Designing a nanobody against protein NinG

The target, protein NinG: MRKVYQRKCLVCKEKFTPQNNTQIVCSPSCSLEYLKKQRSKEWKEQKKVIKQSLETKSDVLRAVQIVFNTYIRLRDKDKNCVSCDKKLIGKYDAGHFFSVGAYPNLRFNENNVFGQCVHCNRDKHGNQKEYDLRLQKILSNKEYSELLESRNKPLKLTLDEVKELIYIYKEKIKELKTKN

The starting nanobody, numbered sequentially rather than by an antibody scheme: AVQLQASGGGFVQPGGSLRLSCAASGFTFRIYGMGWFRQAPGKEREFVSAIRAFGSNTYYADSVKGRFTISRDNSKNTVYLQMNSLRAEDTATYYCAADSSVFYVSGSAESYEYWGQGTQVTVSS

Structure prediction before any mutation:
């Protein structure tokens, strides 16, 4: 002999008397809505797993680039534009000497990236001749030679290593702020 | 204040071993590359070994490769140089140094921002 008791409908939350042990919703309309919610919940969980599995090295590299560029701008605060030697006032860029497109292995080389005014970086397309001349004065002969040699040295990073770069450059930013 | 305190030098016979230590303070040790340099009297300071902050990669001058091992312990803010099969030409003052470059550990002394006082290593029969 079975006790018949009220259940709470999983959809509308109102109490009802179930017709059998397997009835978890009070009506056909709530049954339809329950199935829609289950499919939506399953889809949201699948989307979360897919989104996590699609986290690529490229996406993380873009995040690293933002933090790295912030570090470069902070490092070069109160210095002059690397290429035209005018004082950096207001907004300025982290300008790459060897471009990321042509030399992705140098994108985070700190001797390849300096504070550069927007005019030199954008209007003069990096102002490469003046950048090179100034860079040879900023870097020692050894540092400059090592930068040039590095063009031909591959830099292979795992996804975990790229993620660690975010931590490293955030810590470098903190360290610069405490020095100032 | 930044300090790099090198220790562990001494007098040793050829073929012997020494372990140098360099304790760091006053900066975030984990994010710095660490290097060892040496200078014999009348000679220029020369690169010996380095270890990156990132990826734990190590680098050695050809003259010490296979005999010396650099390592670091981030929990103790200390870098080490294990020197085996020592030779007379290894006699020098050994200096530890710190470089804020993440990827490109330089063999150039100019790239290193912080320097220790050095510890003497003498290898003689």
């Amino acid at each position: 002999m079975r006790k018949v008791y009220q259940r709470k409908c999983l959809v509308c939350k109102e109490k009802f008397t179930p017709q059998n042990n397997t009835q978890i919703v009070c009506s056909p309309s709530c049954s339809l809505e329950y199935l829609k919610k289950q499919r939506s919940k399953e889809w949201k969980e699948q989307k979360k797993v897919i989104k996590q599995s699609l986290e690529t090295k490229s996406d993380v590299l873009r995040a690293v680039q933002i933090v790295f560029n912030t570090y470069i701008r902070l490092r070069d605060k109160d210095k002059n534009c690397v290429s035209c030697d005018k004082k950096l006032i207001g907004k300025y860029d982290a300008g790459h000497f060897f471009s990321v497109g042509a030399y992705p292995n140098l994108r985070f080389n700190e001797n390849n990236v300096f504070g550069q005014c927007v005019h030199c970086n954008r209007d003069k397309h990096g102002n490469q001749k003046e950048y090179d001349l100034r860079l040879q004065k900023i870097l020692s002969n050894k540092e400059y030679s090592e930068l040039l040699e590095s063009r031909n040295k591959p830099l292979k990073l795992t996804l975990d290593e790229v993620k660690e770069l975010i931590y490293i450059y955030k810590e470098k930013i903190k360290e610069l702020k405490t020095k100032n | 204040a930044v300090q790099l305190q090198a220790s562990g030098g001494g007098f040793v016979q050829p073929g012997g071993s020494l372990r140098l230590s360099c304790a760091a303070s006053g900066f975030t040790f984990r994010i710095y590359g660490m290097g060892w340099f040496r200078q014999a009297p009348g000679k220029e300071r020369e690169f010996v070994s380095a270890i990156r902050a990132f990826g734990s990669n190590t680098y050695y001058a050809d003259s010490v490769k296979g005999r010396f091992t650099i390592s670091r312990d981030n929990s103790k803010n200390t870098v080490y140089l294990q020197m085996n099969s020592l030779r007379a030409e290894d006699t020098a003052t050994y200096y530890c140094a710190a470089d804020s470059s993440v990827f490109y550990v330089s063999g150039s002394a100019e790239s290193y921002e912080y320097w220790g006082q050095g510890t003497q290593v003498t290898v003689s029969s």

None of these binders has been made or tested, and all structures and outcomes are computed predictions.

1. Do the binder substitutions V102L and Y104L weaken or strengthen its grip on the target? They are predicted to weaken it. In the binder's CDR3 loop, Val102 rests against the target's helical Ile168, Tyr169 and Lys172, while Tyr104 touches target Asn109 and hydrogen-bonds to the backbone of target Asn105. The variant cannot be placed reliably, so its contacts are unknown. The starting design remains the template, the best design so far, on which each round builds.

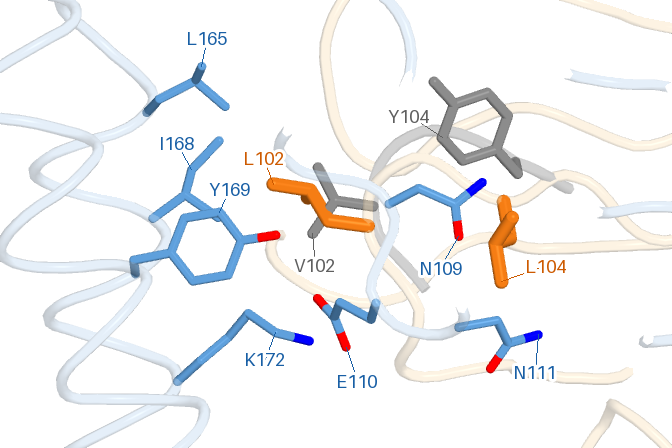
V102L and Y104L near target Asn109, Ile168, Tyr169 and Lys172, with old side chains gray, new ones orange and target residues blue. These views use one predicted model apiece and draw its polar contacts as dashes; the discussion ignores those that don't recur across predictions.

2. Is the variant with S100E and Y104F worse at binding than the template? Yes, it is predicted to be worse. Binder Ser100 hydrogen-bonds through its backbone to target Lys172. Glutamate adds bulk and charge there, while phenylalanine removes the hydroxyl of binder Tyr104. No dependable pose emerges, and either change could be responsible.

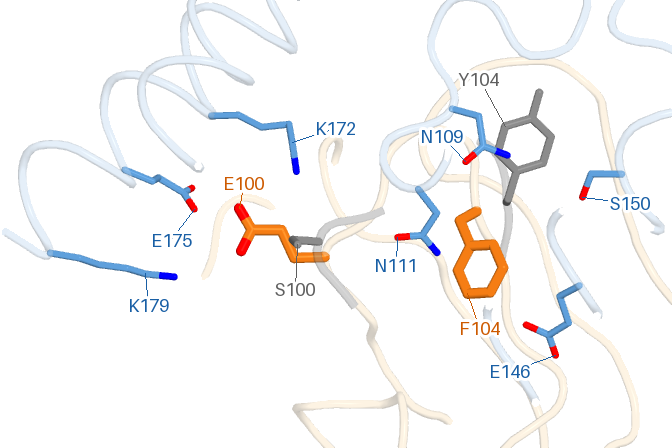
S100E and Y104F with target Asn109, Glu146, Lys172 and Glu175.

3. Does binding get worse or better with R30K and E110I? Worse, according to the prediction. Binder Arg30, in CDR1, forms a salt bridge with target Glu164 and leans on target Tyr167, while binder Glu110, in CDR3, touches target Ser140. Lysine keeps the positive charge but may lack arginine's reach, although the variant's placement is too uncertain to show this.

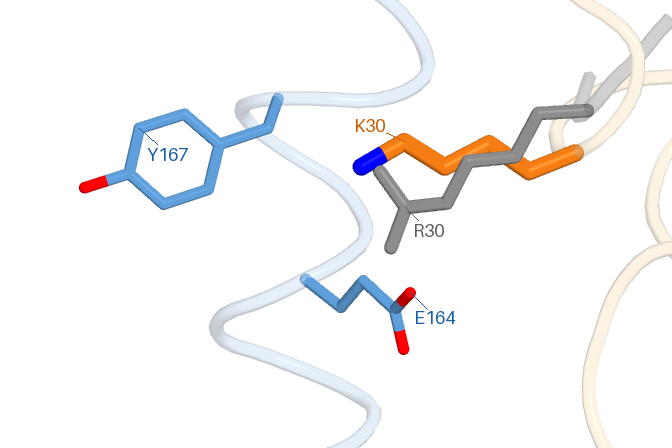
R30K beside target Glu164 and Tyr167.

4. Do R30L and Y104I compromise recognition of the target? Yes, predicted recognition is severely compromised. Leucine cannot make the salt bridge to target Glu164, and isoleucine's side chain cannot hydrogen-bond to target Asn105. Losing both polar groups is a plausible cause, but there is no reliable pose to confirm it.

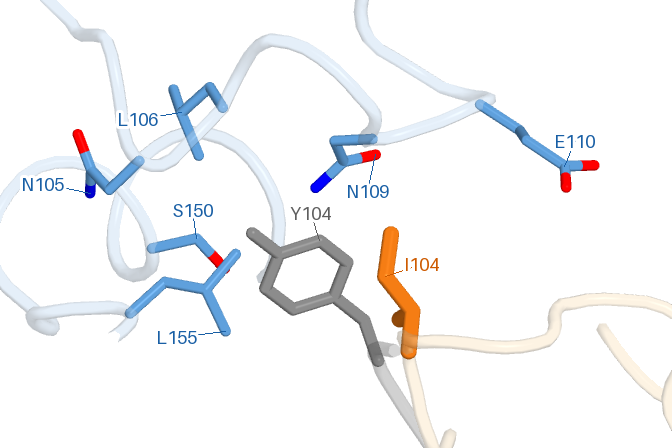
Y104I laid onto the earlier design's pose, near target Asn105, Leu106, Asn109 and Leu155.

5. Do S106N and S108Q weaken or strengthen the grip? Neither, as the modelled grip is essentially unchanged. In CDR3, Ser106 hydrogen-bonds to target Glu146 and Ser108 lies against target Lys142. Afterwards binder Asn106 only grazes Glu146, but Gln108 takes over the hydrogen bond and binder Glu110 gains a salt bridge to Lys142. The exchanges seem to balance, and the template stays.

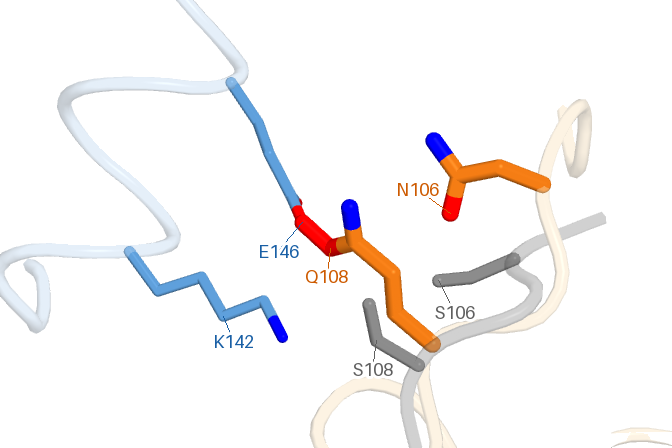
S106N and S108Q near target Lys142 and Glu146, with the old binder laid onto the new pose.

6. Is the variant with R30K and F54Y a poorer binder than the template? Yes, its computed binding is worse. Binder Phe54, in CDR2, sits among target Leu157, Glu161, Glu164, Leu165 and Ile168. An added hydroxyl may fit poorly there, but the variant has no trustworthy pose, and this is also another setback involving binder Arg30.

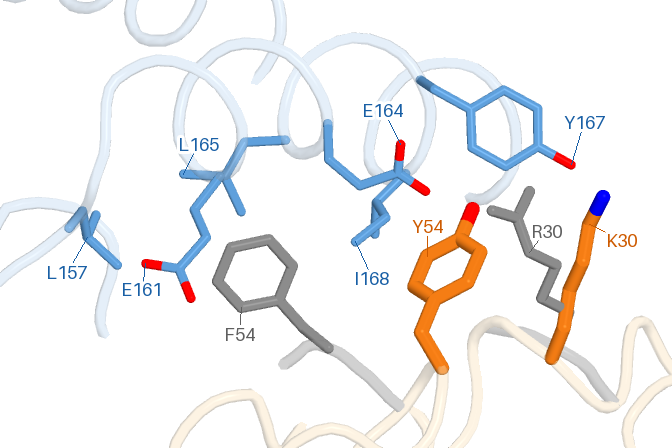
R30K and F54Y laid onto the earlier design's pose, near target Leu157, Glu164, Tyr167 and Ile168.

7. Does binding get worse or better with G55D and S108K? It is expected to get worse. Binder Gly55 just brushes target Glu161, and binder Ser108 touches target Lys142, so each substitution could bring like charges together. Repulsion is only an inference, since the new complex cannot be modelled with confidence.

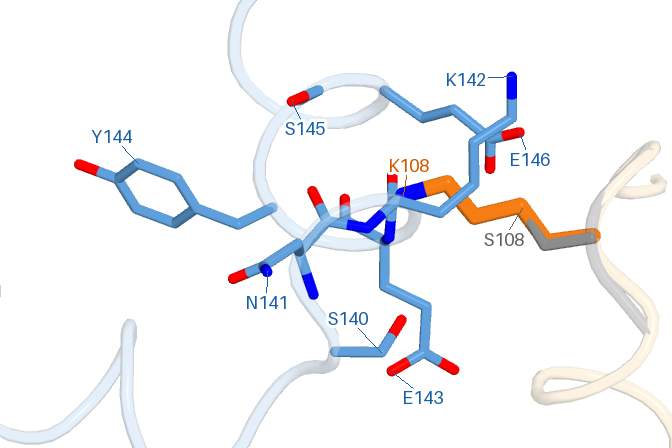
S108K laid onto the earlier design's pose, near target Lys142, Glu143 and Glu146.

8. Do S106D and S108T compromise recognition? No, predicted recognition is about the same. Binder Asp106 trades serine's hydrogen bond to target Glu146 for a salt bridge with target Lys142, to which binder Thr108 also hydrogen-bonds. The aspartate lies close to the negative Glu146, however, which may cancel the benefit. Binder Tyr104 shifts its hydrogen bond from target Asn105 to Asn109. Neither substitution is kept.

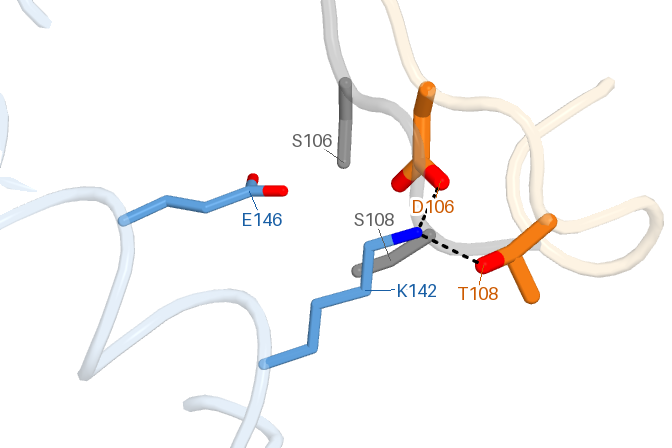
S106D and S108T beside target Lys142 and Glu146.

9. Do F54L and S101Q loosen or tighten the grip? They tighten it in the prediction, and both enter the template. Binder Leu54 gives up target Leu157 but keeps Glu161, Glu164, Leu165 and Ile168, suggesting that this helical surface needs no aromatic ring. Binder Ser101 has no steady partner, whereas Gln101 rests on target Glu110 and hydrogen-bonds to its backbone. Either substitution could supply the gain.

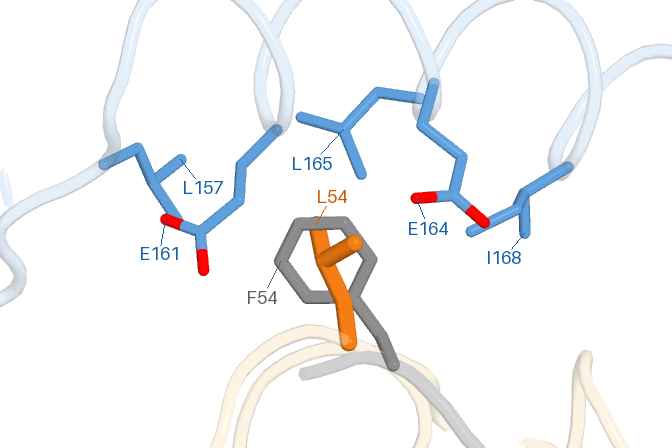
F54L among target Leu157, Glu161, Glu164, Leu165 and Ile168.

10. Is the variant with I31D and Y104R worse at binding than the template? Yes, it is predicted to be far worse. Binder Ile31 lies across target Ile168, Glu171 and Lys172, and in this template binder Tyr104 contacts target Leu106, Phe108, Asn109 and Leu155. Charged groups may be costly against these partly nonpolar surfaces, though no credible pose shows where they go.

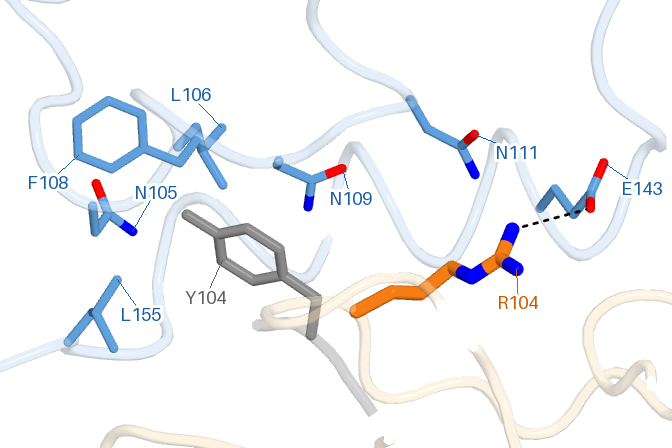
Y104R near target Asn105, Leu106, Phe108, Asn109 and Leu155.

11. Does binding get worse or better with F103L and Y104Q? Much better, by prediction, and both are carried forward. Binder Leu103 keeps phenylalanine's contacts with target Phe108, Leu157 and Leu165 but releases Leu155. Binder Gln104 retains only target Asn109 from tyrosine's partners, and binder Gln101 loses its hold on target Glu110. Smaller side chains may let CDR3 settle more comfortably, but the contacts alone do not explain so large a gain.

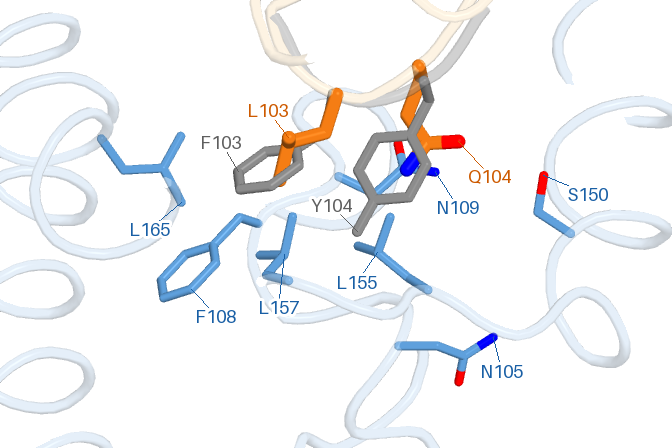
F103L and Y104Q with target Phe108, Asn109, Leu155, Leu157 and Leu165.

12. Do S56N and S108A compromise recognition? No, computed recognition improves, and the pair joins the template. Binder position 56, in CDR2, has no lasting target contact before or after. Binder Ala108 sits against target Lys142 as serine does, and binder Ser111 loses a hydrogen bond to target Glu143. These contacts leave the improvement unexplained.

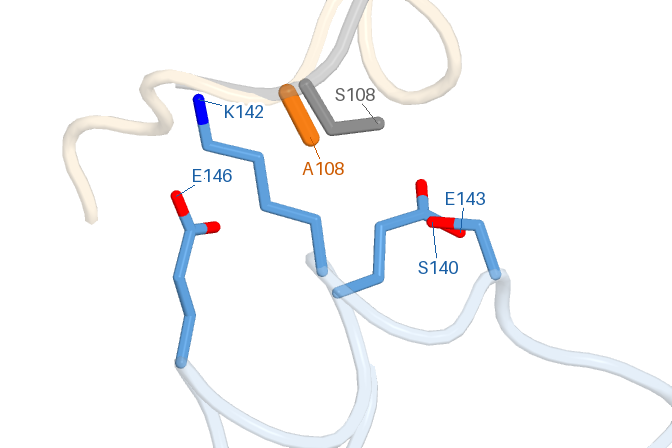
S108A near target Ser140, Lys142, Glu143 and Glu146.

13. Do I31T and S100D weaken or strengthen the grip? They weaken the modelled grip. Binder Thr31 keeps target Ile168 but loses isoleucine's contacts with Glu171 and Lys172, and binder Tyr32 parts from target Glu175. Binder Asp100 adds a salt bridge to the existing backbone bond with Lys172, yet also sits near the like charge of target Glu110. Repulsion and lost packing may outweigh the new bridge.

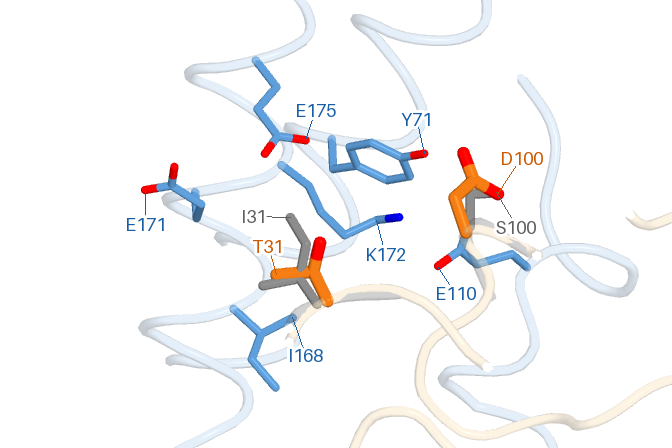
I31T and S100D with target Glu110, Ile168, Glu171, Lys172 and Glu175.

14. Does the variant with S100D and E110Y bind less well than the template? Yes, its predicted binding is far worse. Binder Asp100 again approaches target Glu110, this time without a compensating salt bridge. At binder position 110, tyrosine exchanges target Ser140 for Lys142 and Glu143. Backbone hydrogen bonds from binder Gly107 to target Glu146 and from binder Ser111 to target Glu143 disappear, suggesting that this stretch of CDR3 is displaced.

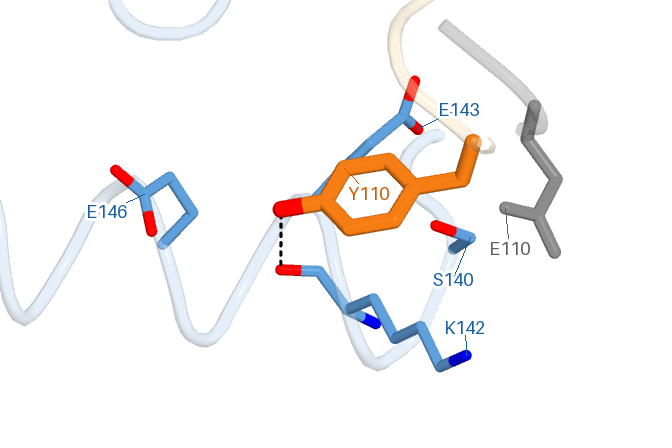
E110Y beside target Ser140, Lys142, Glu143 and Glu146.

15. Does binding get worse or better with I31W and E113L? Worse, as computed. Binder Trp31 gains a hydrogen bond to target Glu164 but loses contact with Lys172, and binder Thr28 and Tyr32 lose their bonds to target Glu175. In CDR3, replacing Glu113 removes a salt bridge to target Lys179, and leucine finds no steady partner. Both a crowded CDR1 and the missing charge could contribute.

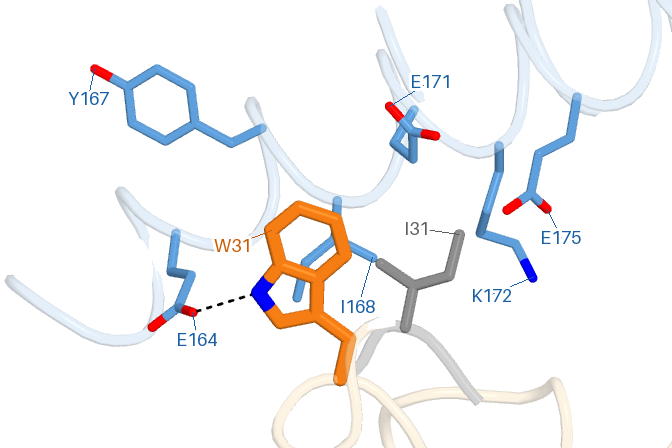
I31W near target Glu164, Ile168, Glu171, Lys172 and Glu175.

16. Do F27H and V102M compromise recognition? Yes, predicted recognition suffers greatly. Binder Phe27 only skims target Glu175, and His27 makes no stable contact. Binder Met102 meets target Ile168, Tyr169 and Lys172 just as valine does. Despite new hydrogen bonds elsewhere, binder Thr28 lets go of target Glu175, and binder Ile31 of target Glu171 and Lys172. Either substitution might push CDR1 away from the helix.

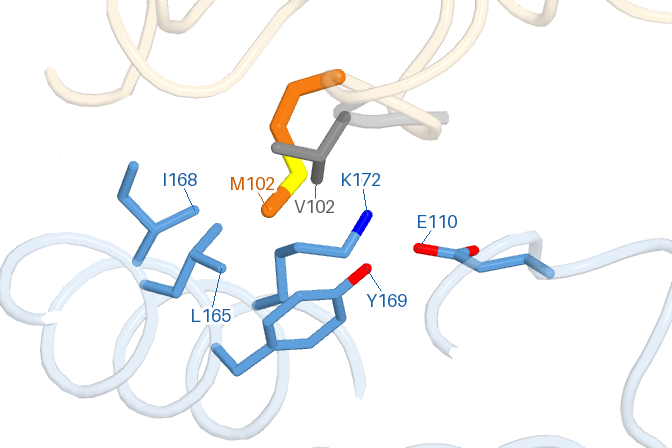
V102M among target Leu165, Ile168, Tyr169 and Lys172.

17. Do I31T and N57D weaken or strengthen the grip? Neither, since the predicted grip is about the same, and the template stays. Binder Thr31 holds target Ile168 and Glu171 but not Lys172, while binder Tyr32 loses its hydrogen bond to target Glu175. Binder position 57 has no steady partner in either form. Threonine's acceptability here points toward S100D as the likelier problem in round 13.

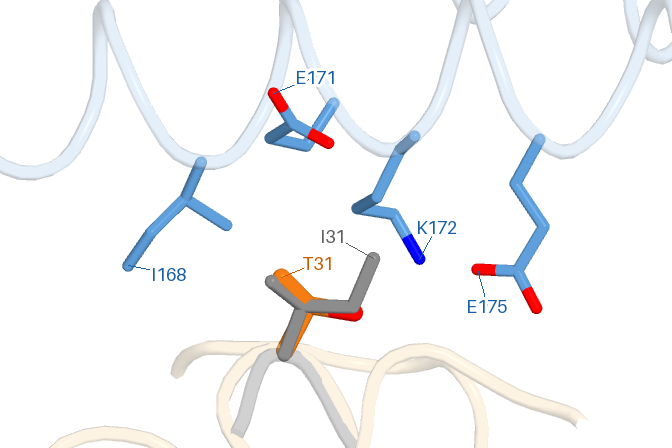
I31T beside target Ile168, Glu171, Lys172 and Glu175.

18. Is the variant with A108H and E113D worse at binding than the template? Yes, it is expected to be worse. Binder His108 touches target Lys142 as alanine does, but the backbone bonds from binder Gly107 and Ser111 to target Glu146 and Glu143 are lost. Binder Asp113 keeps glutamate's charge yet loses the salt bridge to target Lys179, probably because it is shorter.

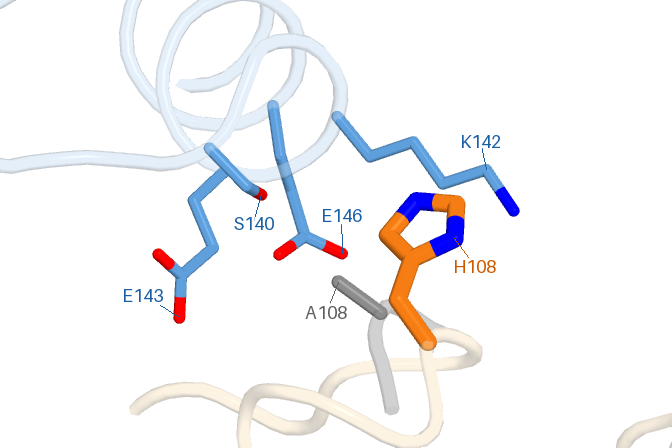
A108H near target Ser140, Lys142, Glu143 and Glu146.

The best design is the template from round 12, which carries F54L, S56N, S101Q, F103L, Y104Q and S108A. It is predicted to bind far better than the starting nanobody, with a confidently modelled interface.

Its sequence: AVQLQASGGGFVQPGGSLRLSCAASGFTFRIYGMGWFRQAPGKEREFVSAIRALGNNTYYADSVKGRFTISRDNSKNTVYLQMNSLRAEDTATYYCAADSQVLQVSGAAESYEYWGQGTQVTVSS

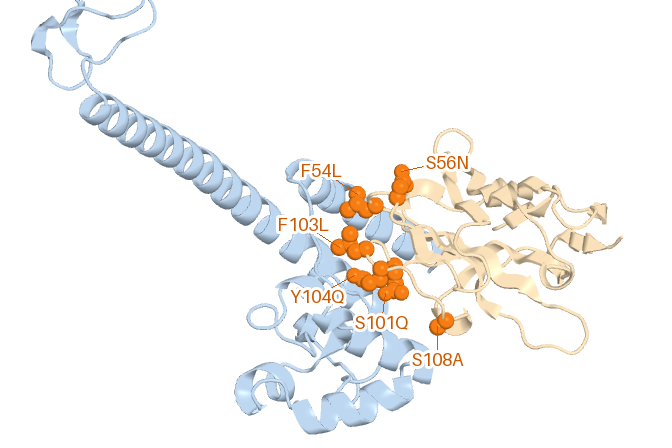
The whole final complex, with the target pale blue, the binder pale orange and side chains that differ from the start as orange spheres.

Against NinG, the predictions favor moderately sized aliphatic side chains at the center of the interface. Binder Ile31, Leu54 and Val102 cover the target helix between Glu161 and Lys172, while binder Leu103 meets target Phe108, Leu157 and Leu165. Beside it, the neutral, polar Gln104 is favored against target Asn109. Because substitutions come in pairs throughout, each preference at a single position is an inference.

Around that center, the predictions favor keeping long charged side chains, with binder Arg30 reaching target Glu164 and binder Glu113 reaching target Lys179. Hydrogen bonds link binder Thr28 and Tyr32 to target Glu175, and binder Tyr114 to Lys179. The small binder residues Ser106, Gly107, Ala108 and Ser111 fit against target Lys142, Glu143 and Glu146, although binder positions 106 and 108 tolerate some polar alternatives.

The predictions count against variants with an acid at binder position 100, a longer side chain at 102, aspartate or tryptophan at 31, tyrosine at 54, or lysine or histidine at 108. They also disfavor those with a purely hydrophobic residue or arginine at 104, and those that replace binder Arg30, Glu110 or Glu113. An added hydrogen bond or salt bridge does not by itself improve predicted binding, particularly when existing CDR1 or CDR3 contacts are lost along the way.